# Mutants of a nanobody designed against an oxalate:formate antiporter

The target was the oxalate:formate antiporter from Bacillaceae, possibly a single domain of it.

Target sequence: MKSQGFTEGIIYIHLNTKYQYTISYGIDFHDFVRSLSKELNHLLLLKHEYDKADFNMNTRMNYVEAEEIPQLLKEPISEYSGFCWIDFDDIEGLNELEGREVAELLYLGHCKNHLKLPFYSKLNNRYVYLSEADKWMNKTYYRYLPDFYFMLGHAISFKLGFFKVEKSIFSLKKGDPIPPVPKEMISSFADKMKEGMVVSLPKAMHNRLKLEVPVWVVGDYINMDEMFEEYTDCRQREPDGYFVFDKRAREWSIRFLND

Starting nanobody (the binder, numbered sequentially along the chain): EVQLQASGGGLVQAGGSLRLSCAASRSIFSSIIMGWYRQAPGKQRELVASIIFDGDTAYPDSVKGRFAISRDNAENTVYLQMNSLKPEDTAVYYCNTITSDFREFWGQGTQVTVSS

All structures and binding outcomes were computed predictions, and none was tested by experiment.

## 1. Ile32Val and Ile98Val

Relative to the starting baseline, the Ile32Val/Ile98Val mutant was predicted to bind better. In CDR1, Val32 kept contact with target Ala103 and exchanged Leu106 for Tyr107. In CDR3, Val98 rested on target Gly99 and Ala103, as isoleucine had, while binder Phe102 lost target Leu115. Valine, one carbon smaller, may have fitted this helical surface more comfortably, although neither mutation could be credited alone. Both entered the baseline.

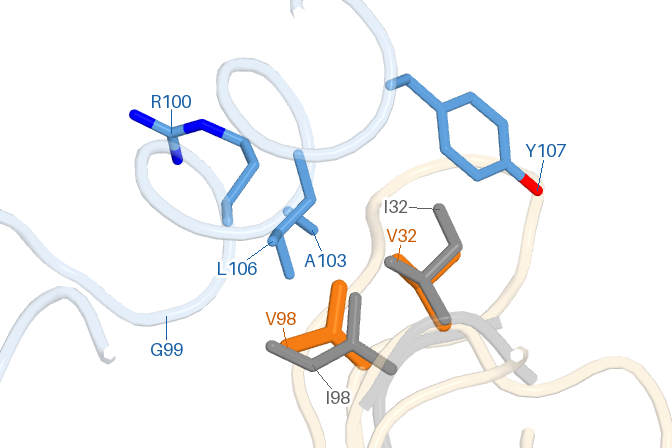
Ile32Val and Ile98Val near target Gly99, Ala103, Leu106 and Tyr107, with old side chains gray, new ones orange and target residues blue. Here and below, any dashes link polar atoms that lie close in one sampled model; the text counts only contacts that most of the models share.

## 2. Ile52Leu and Phe102Tyr

With Ile52Leu and Phe102Tyr, predicted engagement of the target waned sharply. In the baseline, CDR2 Ile52 lay against target Leu106, and CDR3 Phe102 against Arg100, Ala103, Glu104 and Tyr107. The mutant could not be placed reliably, and the old contacts did not explain why such conservative changes were so costly. The baseline was kept.

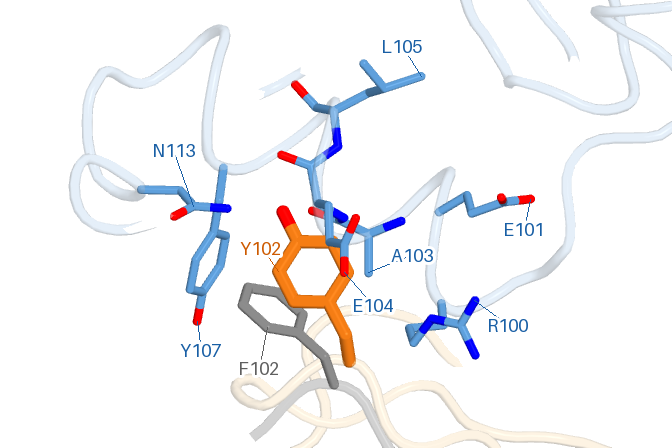
Phe102Tyr overlaid on the earlier pose, near target Arg100, Glu104, Tyr107 and Asn113.

## 3. Val32Ile and Ile33Phe

The effect of Val32Ile and Ile33Phe on predicted binding was strongly detrimental. Val32 had touched target Ala103 and Tyr107, and its CDR1 neighbor Ile33 had covered the hydrophobic patch of Val102, Ala103 and Leu106. No dependable complex emerged. Enlarging adjacent side chains may have crowded this patch, and both mutations were dropped.

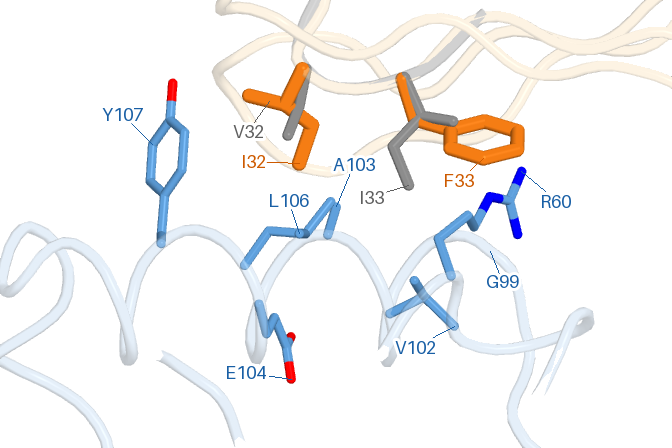
Val32Ile and Ile33Phe overlaid on the earlier pose, near target Val102, Ala103, Leu106 and Tyr107.

## 4. Phe53Tyr and Tyr59Trp

After Phe53Tyr and Tyr59Trp, both in CDR2, the predicted affinity was much lower. Phe53 had leaned on target Tyr107, His110 and Lys112, whereas Tyr59 only grazed Met57. The mutant's placement was uncertain. Either the added hydroxyl or the larger indole ring could have been hard to accommodate, and the baseline stood.

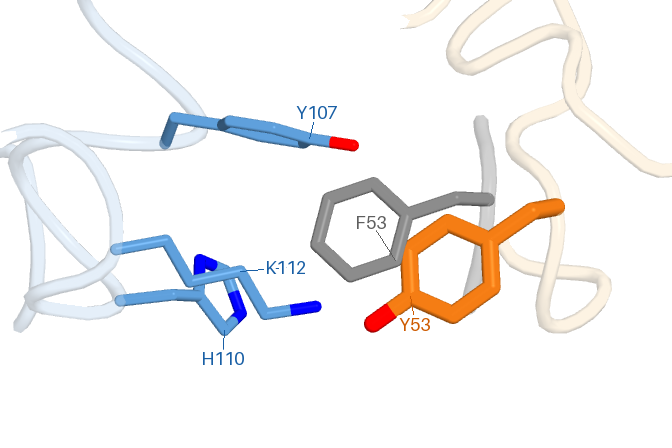
Phe53Tyr overlaid on the earlier pose, near target Tyr107, His110 and Lys112.

## 5. Val32Ile and Ile52Leu

For Val32Ile with Ile52Leu, the computed verdict was a loss. Leu52 preserved the contact with target Leu106. Ile32 kept target Ala103 but lost Tyr107, as did binder Phe53. The larger residue at position 32 may have disturbed packing around that tyrosine, though a contribution from Leu52 was not excluded. Neither mutation was retained.

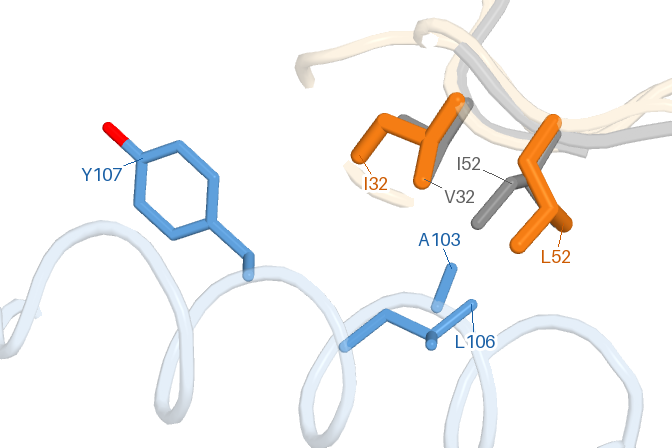
Val32Ile and Ile52Leu near target Ala103, Leu106 and Tyr107.

## 6. Ala58Gly and Glu104Lys

Ala58Gly and Glu104Lys seemed to diminish predicted affinity greatly. CDR2 Ala58 had sat against target Met57 and Arg60, while the binder's Glu104, in CDR3, brushed target Gly99 and Arg100. No convincing arrangement was found. Glycine removed a packing methyl group and lysine put positive charge near an arginine, so either might have been responsible. The baseline was unchanged.

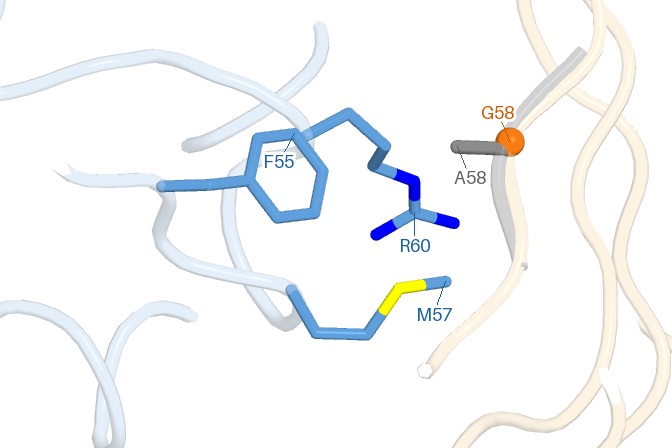
Ala58Gly overlaid on the earlier pose, near target Phe55, Met57 and Arg60.

## 7. Ile33Leu and Ser50Tyr

Against the baseline, the Ile33Leu/Ser50Tyr mutant was predicted to bind far worse. Ile33 had contacted target Val102, Ala103 and Leu106, and CDR2 Ser50 had hydrogen-bonded to Arg60 on a target strand. The complex could not be modelled with confidence. Tyrosine's hydroxyl lies far beyond serine's, so it probably could not reproduce that bond, and leucine's different branching may also have mattered. Both were discarded.

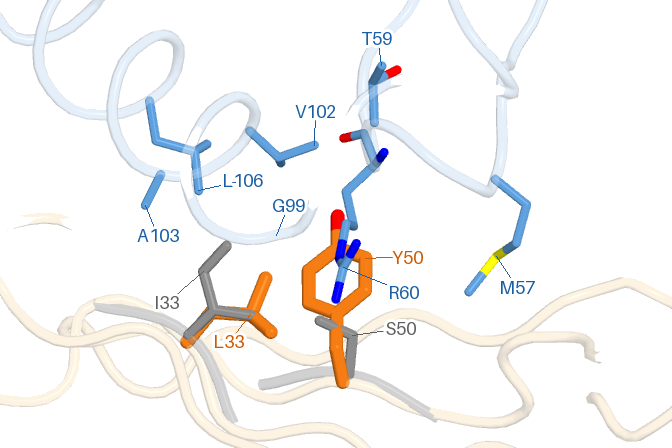
Ile33Leu and Ser50Tyr overlaid on the earlier pose, near target Arg60, Val102, Ala103 and Leu106.

## 8. Phe102Gln and Glu104Tyr

With CDR3 mutations Phe102Gln and Glu104Tyr, modelled engagement fell steeply, and no reliable orientation remained. Glutamine lacked the flat ring that had spanned target Arg100, Ala103, Glu104 and Tyr107. Tyrosine removed the binder's negative charge at the edge of target Arg100. Either change was a plausible cause, and the baseline was kept.

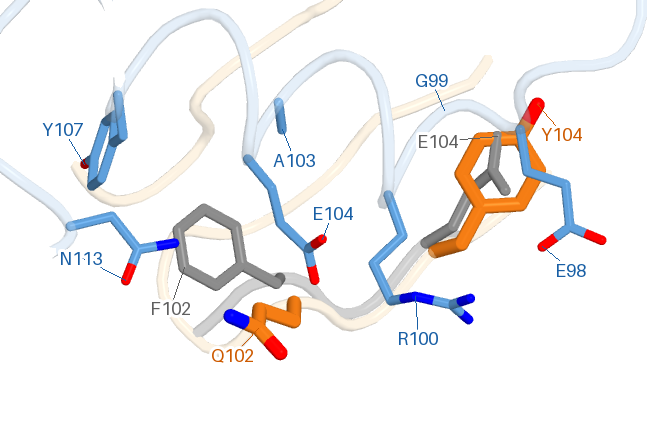
Phe102Gln and Glu104Tyr overlaid on the earlier pose, near target Arg100, Ala103, Glu104 and Tyr107.

## 9. Met34Val and Phe102Tyr

The effect of Met34Val and Phe102Tyr on predicted binding was favorable. Tyr102 preserved the ring contacts with target Arg100, Ala103, Glu104 and Tyr107 and added a hydrogen bond to Asn113 in a target loop. Binder Phe53 also gained target Leu106. CDR1 position 34 had no consistent target contact before or after. The new bond offered a plausible explanation, but Val34 might have acted indirectly, and Tyr102 had fared poorly in mutant 2. Both mutations joined the baseline.

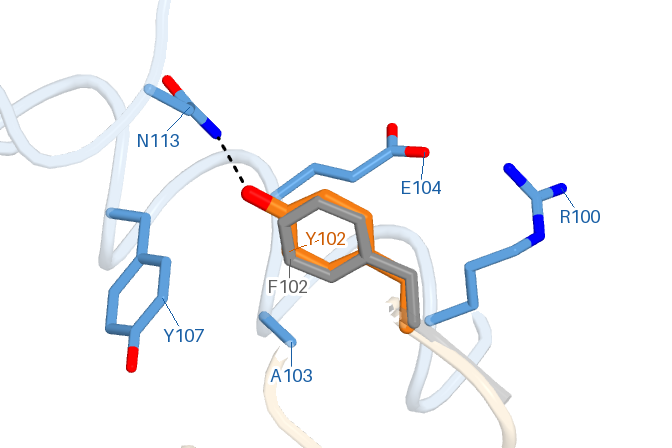
Phe102Tyr near target Arg100, Ala103, Glu104, Tyr107 and Asn113.

## 10. Ile52Leu and Asp56Ser

After Ile52Leu and Asp56Ser, the predicted affinity was about the same. Leu52 kept target Leu106 and also reached Arg60, while CDR2 position 56 made no lasting contact as either residue. Leu52 and Tyr102 could therefore coexist in this background, leaving mutant 2 unexplained. The baseline was not replaced.

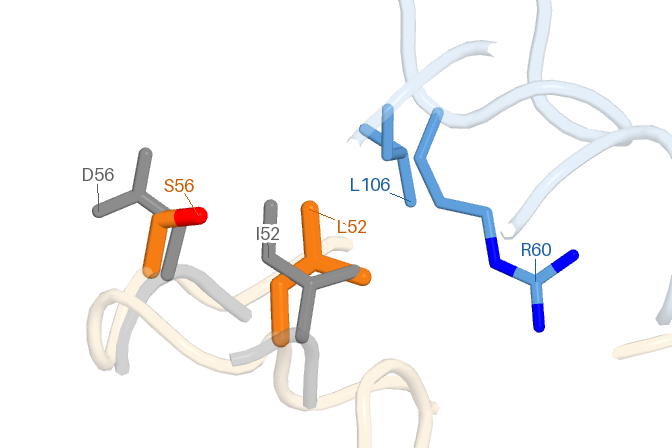
Ile52Leu and Asp56Ser, shown with target Arg60 and Leu106.

## 11. Tyr102Asp and Glu104Asp

For Tyr102Asp with Glu104Asp, the computed verdict was a large loss, with no trustworthy model of the complex. Asp102 removed the ring and probably the bond to target Asn113, while introducing a negative charge near target Glu104. Shortening the binder's peripheral Glu104 appeared the milder change but was not tested separately. Neither was carried forward.

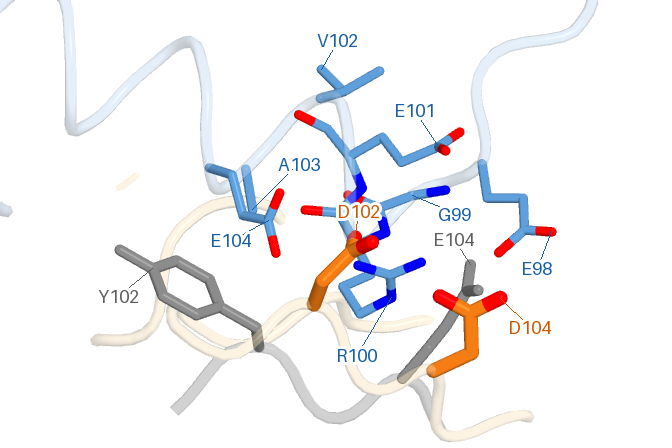
Tyr102Asp and Glu104Asp overlaid on the earlier pose, near target Arg100, Ala103 and Glu104.

## 12. Val32Ile and Ala58Ile

Val32Ile and Ala58Ile appeared to reduce predicted affinity severely. In this baseline, Val32 touched target Ala103, Leu106 and Tyr107, and Ala58 touched Met57. The mutant had no well-defined position on the target. Extra bulk at either site may have prevented close approach, and the baseline stood.

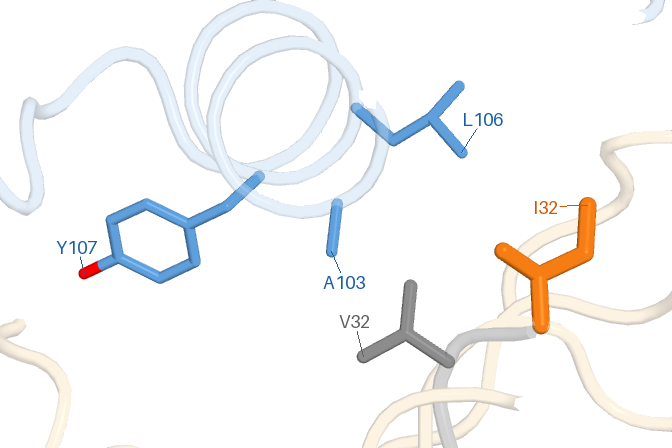
Val32Ile near target Ala103, Leu106 and Tyr107.

## 13. Ile33Leu and Ser50Tyr

Relative to the current baseline, Ile33Leu with Ser50Tyr was predicted to bind far worse, as in mutant 7. Ile33 had still been covering target Val102, Ala103 and Leu106, and Ser50 bonding to Arg60. Placement was again unreliable, so the addition of Val34 and Tyr102 had not compensated. The pair was dropped.

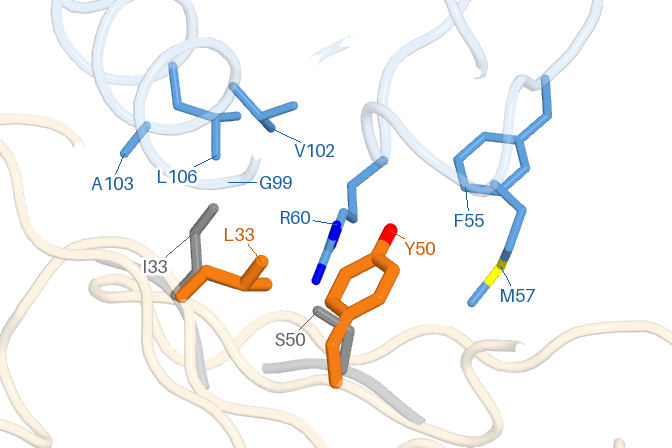
Ile33Leu and Ser50Tyr overlaid on the earlier pose, near target Arg60, Val102, Ala103 and Leu106.

## 14. Val98Ile and Tyr102Phe

With Val98Ile and Tyr102Phe, predicted engagement weakened. Ile98 added target Arg100 to its contacts with Gly99 and Ala103. Phe102 kept the ring packing but lost the hydrogen bond to target Asn113. The result was consistent with a useful role for that bond, although the larger Ile98 might also have contributed. The baseline was retained.

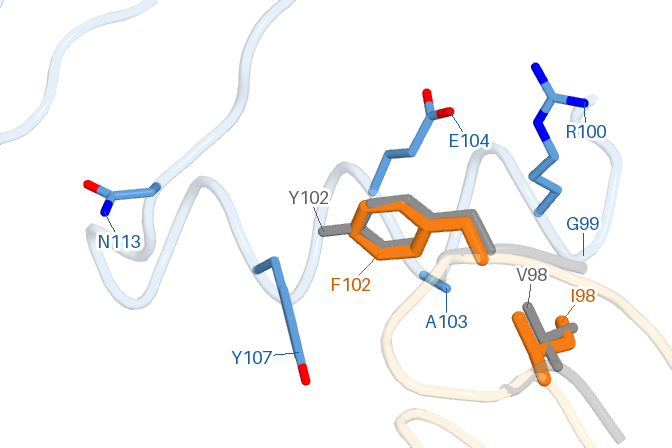
Val98Ile and Tyr102Phe near target Gly99, Arg100, Ala103 and Asn113.

## 15. Val32Ile and Tyr102Phe

The effect of Val32Ile and Tyr102Phe on predicted binding was highly detrimental, and no credible complex was obtained. The mutations enlarged the residue facing target Ala103, Leu106 and Tyr107 and removed the hydroxyl available to Asn113. The starting nanobody had formed a modelled interface with both Ile32 and Phe102, so these contacts did not explain the severity. Neither mutation was kept.

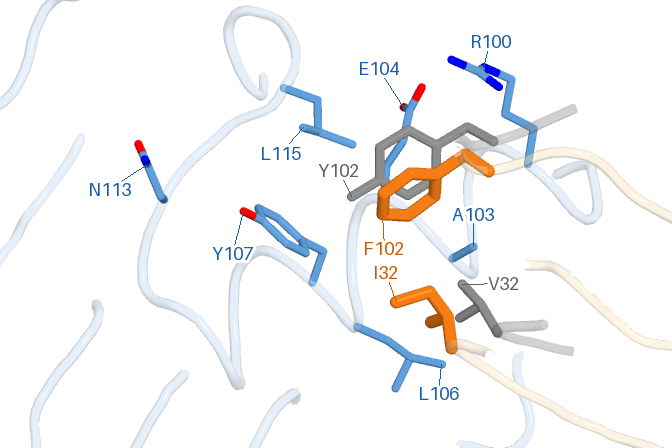
Val32Ile and Tyr102Phe near target Ala103, Leu106, Tyr107 and Asn113.

## Final design and target preferences

Mutant 9 was the best design overall. It carried Ile32Val, Met34Val, Ile98Val and Phe102Tyr, had a confidently modelled interface, and was predicted to bind far better than the starting nanobody.

Final sequence: EVQLQASGGGLVQAGGSLRLSCAASRSIFSSVIVGWYRQAPGKQRELVASIIFDGDTAYPDSVKGRFAISRDNAENTVYLQMNSLKPEDTAVYYCNTVTSDYREFWGQGTQVTVSS

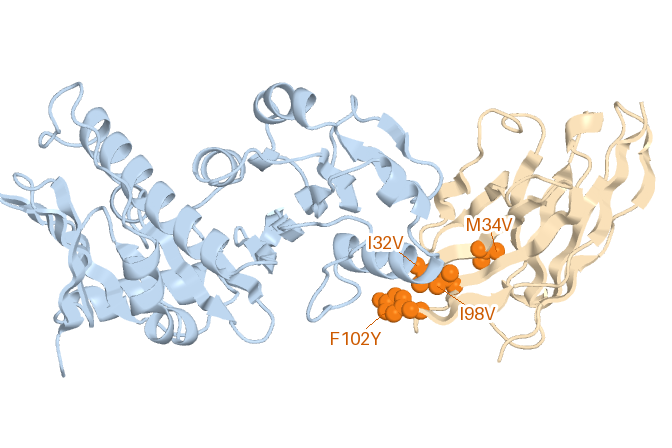
The whole final complex, with the target pale blue, the binder pale orange and side chains differing from the start as orange spheres.

The predictions favored compact hydrophobic residues against the helical surface around target Ala103 and Leu106: valine at binder positions 32 and 98, isoleucine at 33, and isoleucine or, in one background, leucine at 52. Aromatic rings completed this contact, with Phe53 against target Leu106, Tyr107, His110 and Lys112, and Tyr102 against Arg100, Ala103, Glu104 and Tyr107 while hydrogen-bonding to Asn113. At the patch formed by target Met57 and Arg60, the favored design kept a small hydrogen-bonding Ser50 and a small Ala58, supported by framework Leu47 and Pro60.

The predictions disfavored mutants with added bulk at binder positions 32, 33, 50 or 58, glycine at 58, a nonaromatic residue at 102, a replacement for the binder's Glu104, or the Phe53Tyr/Tyr59Trp pair. Because every mutant combined two mutations, these single-position preferences remained inferences.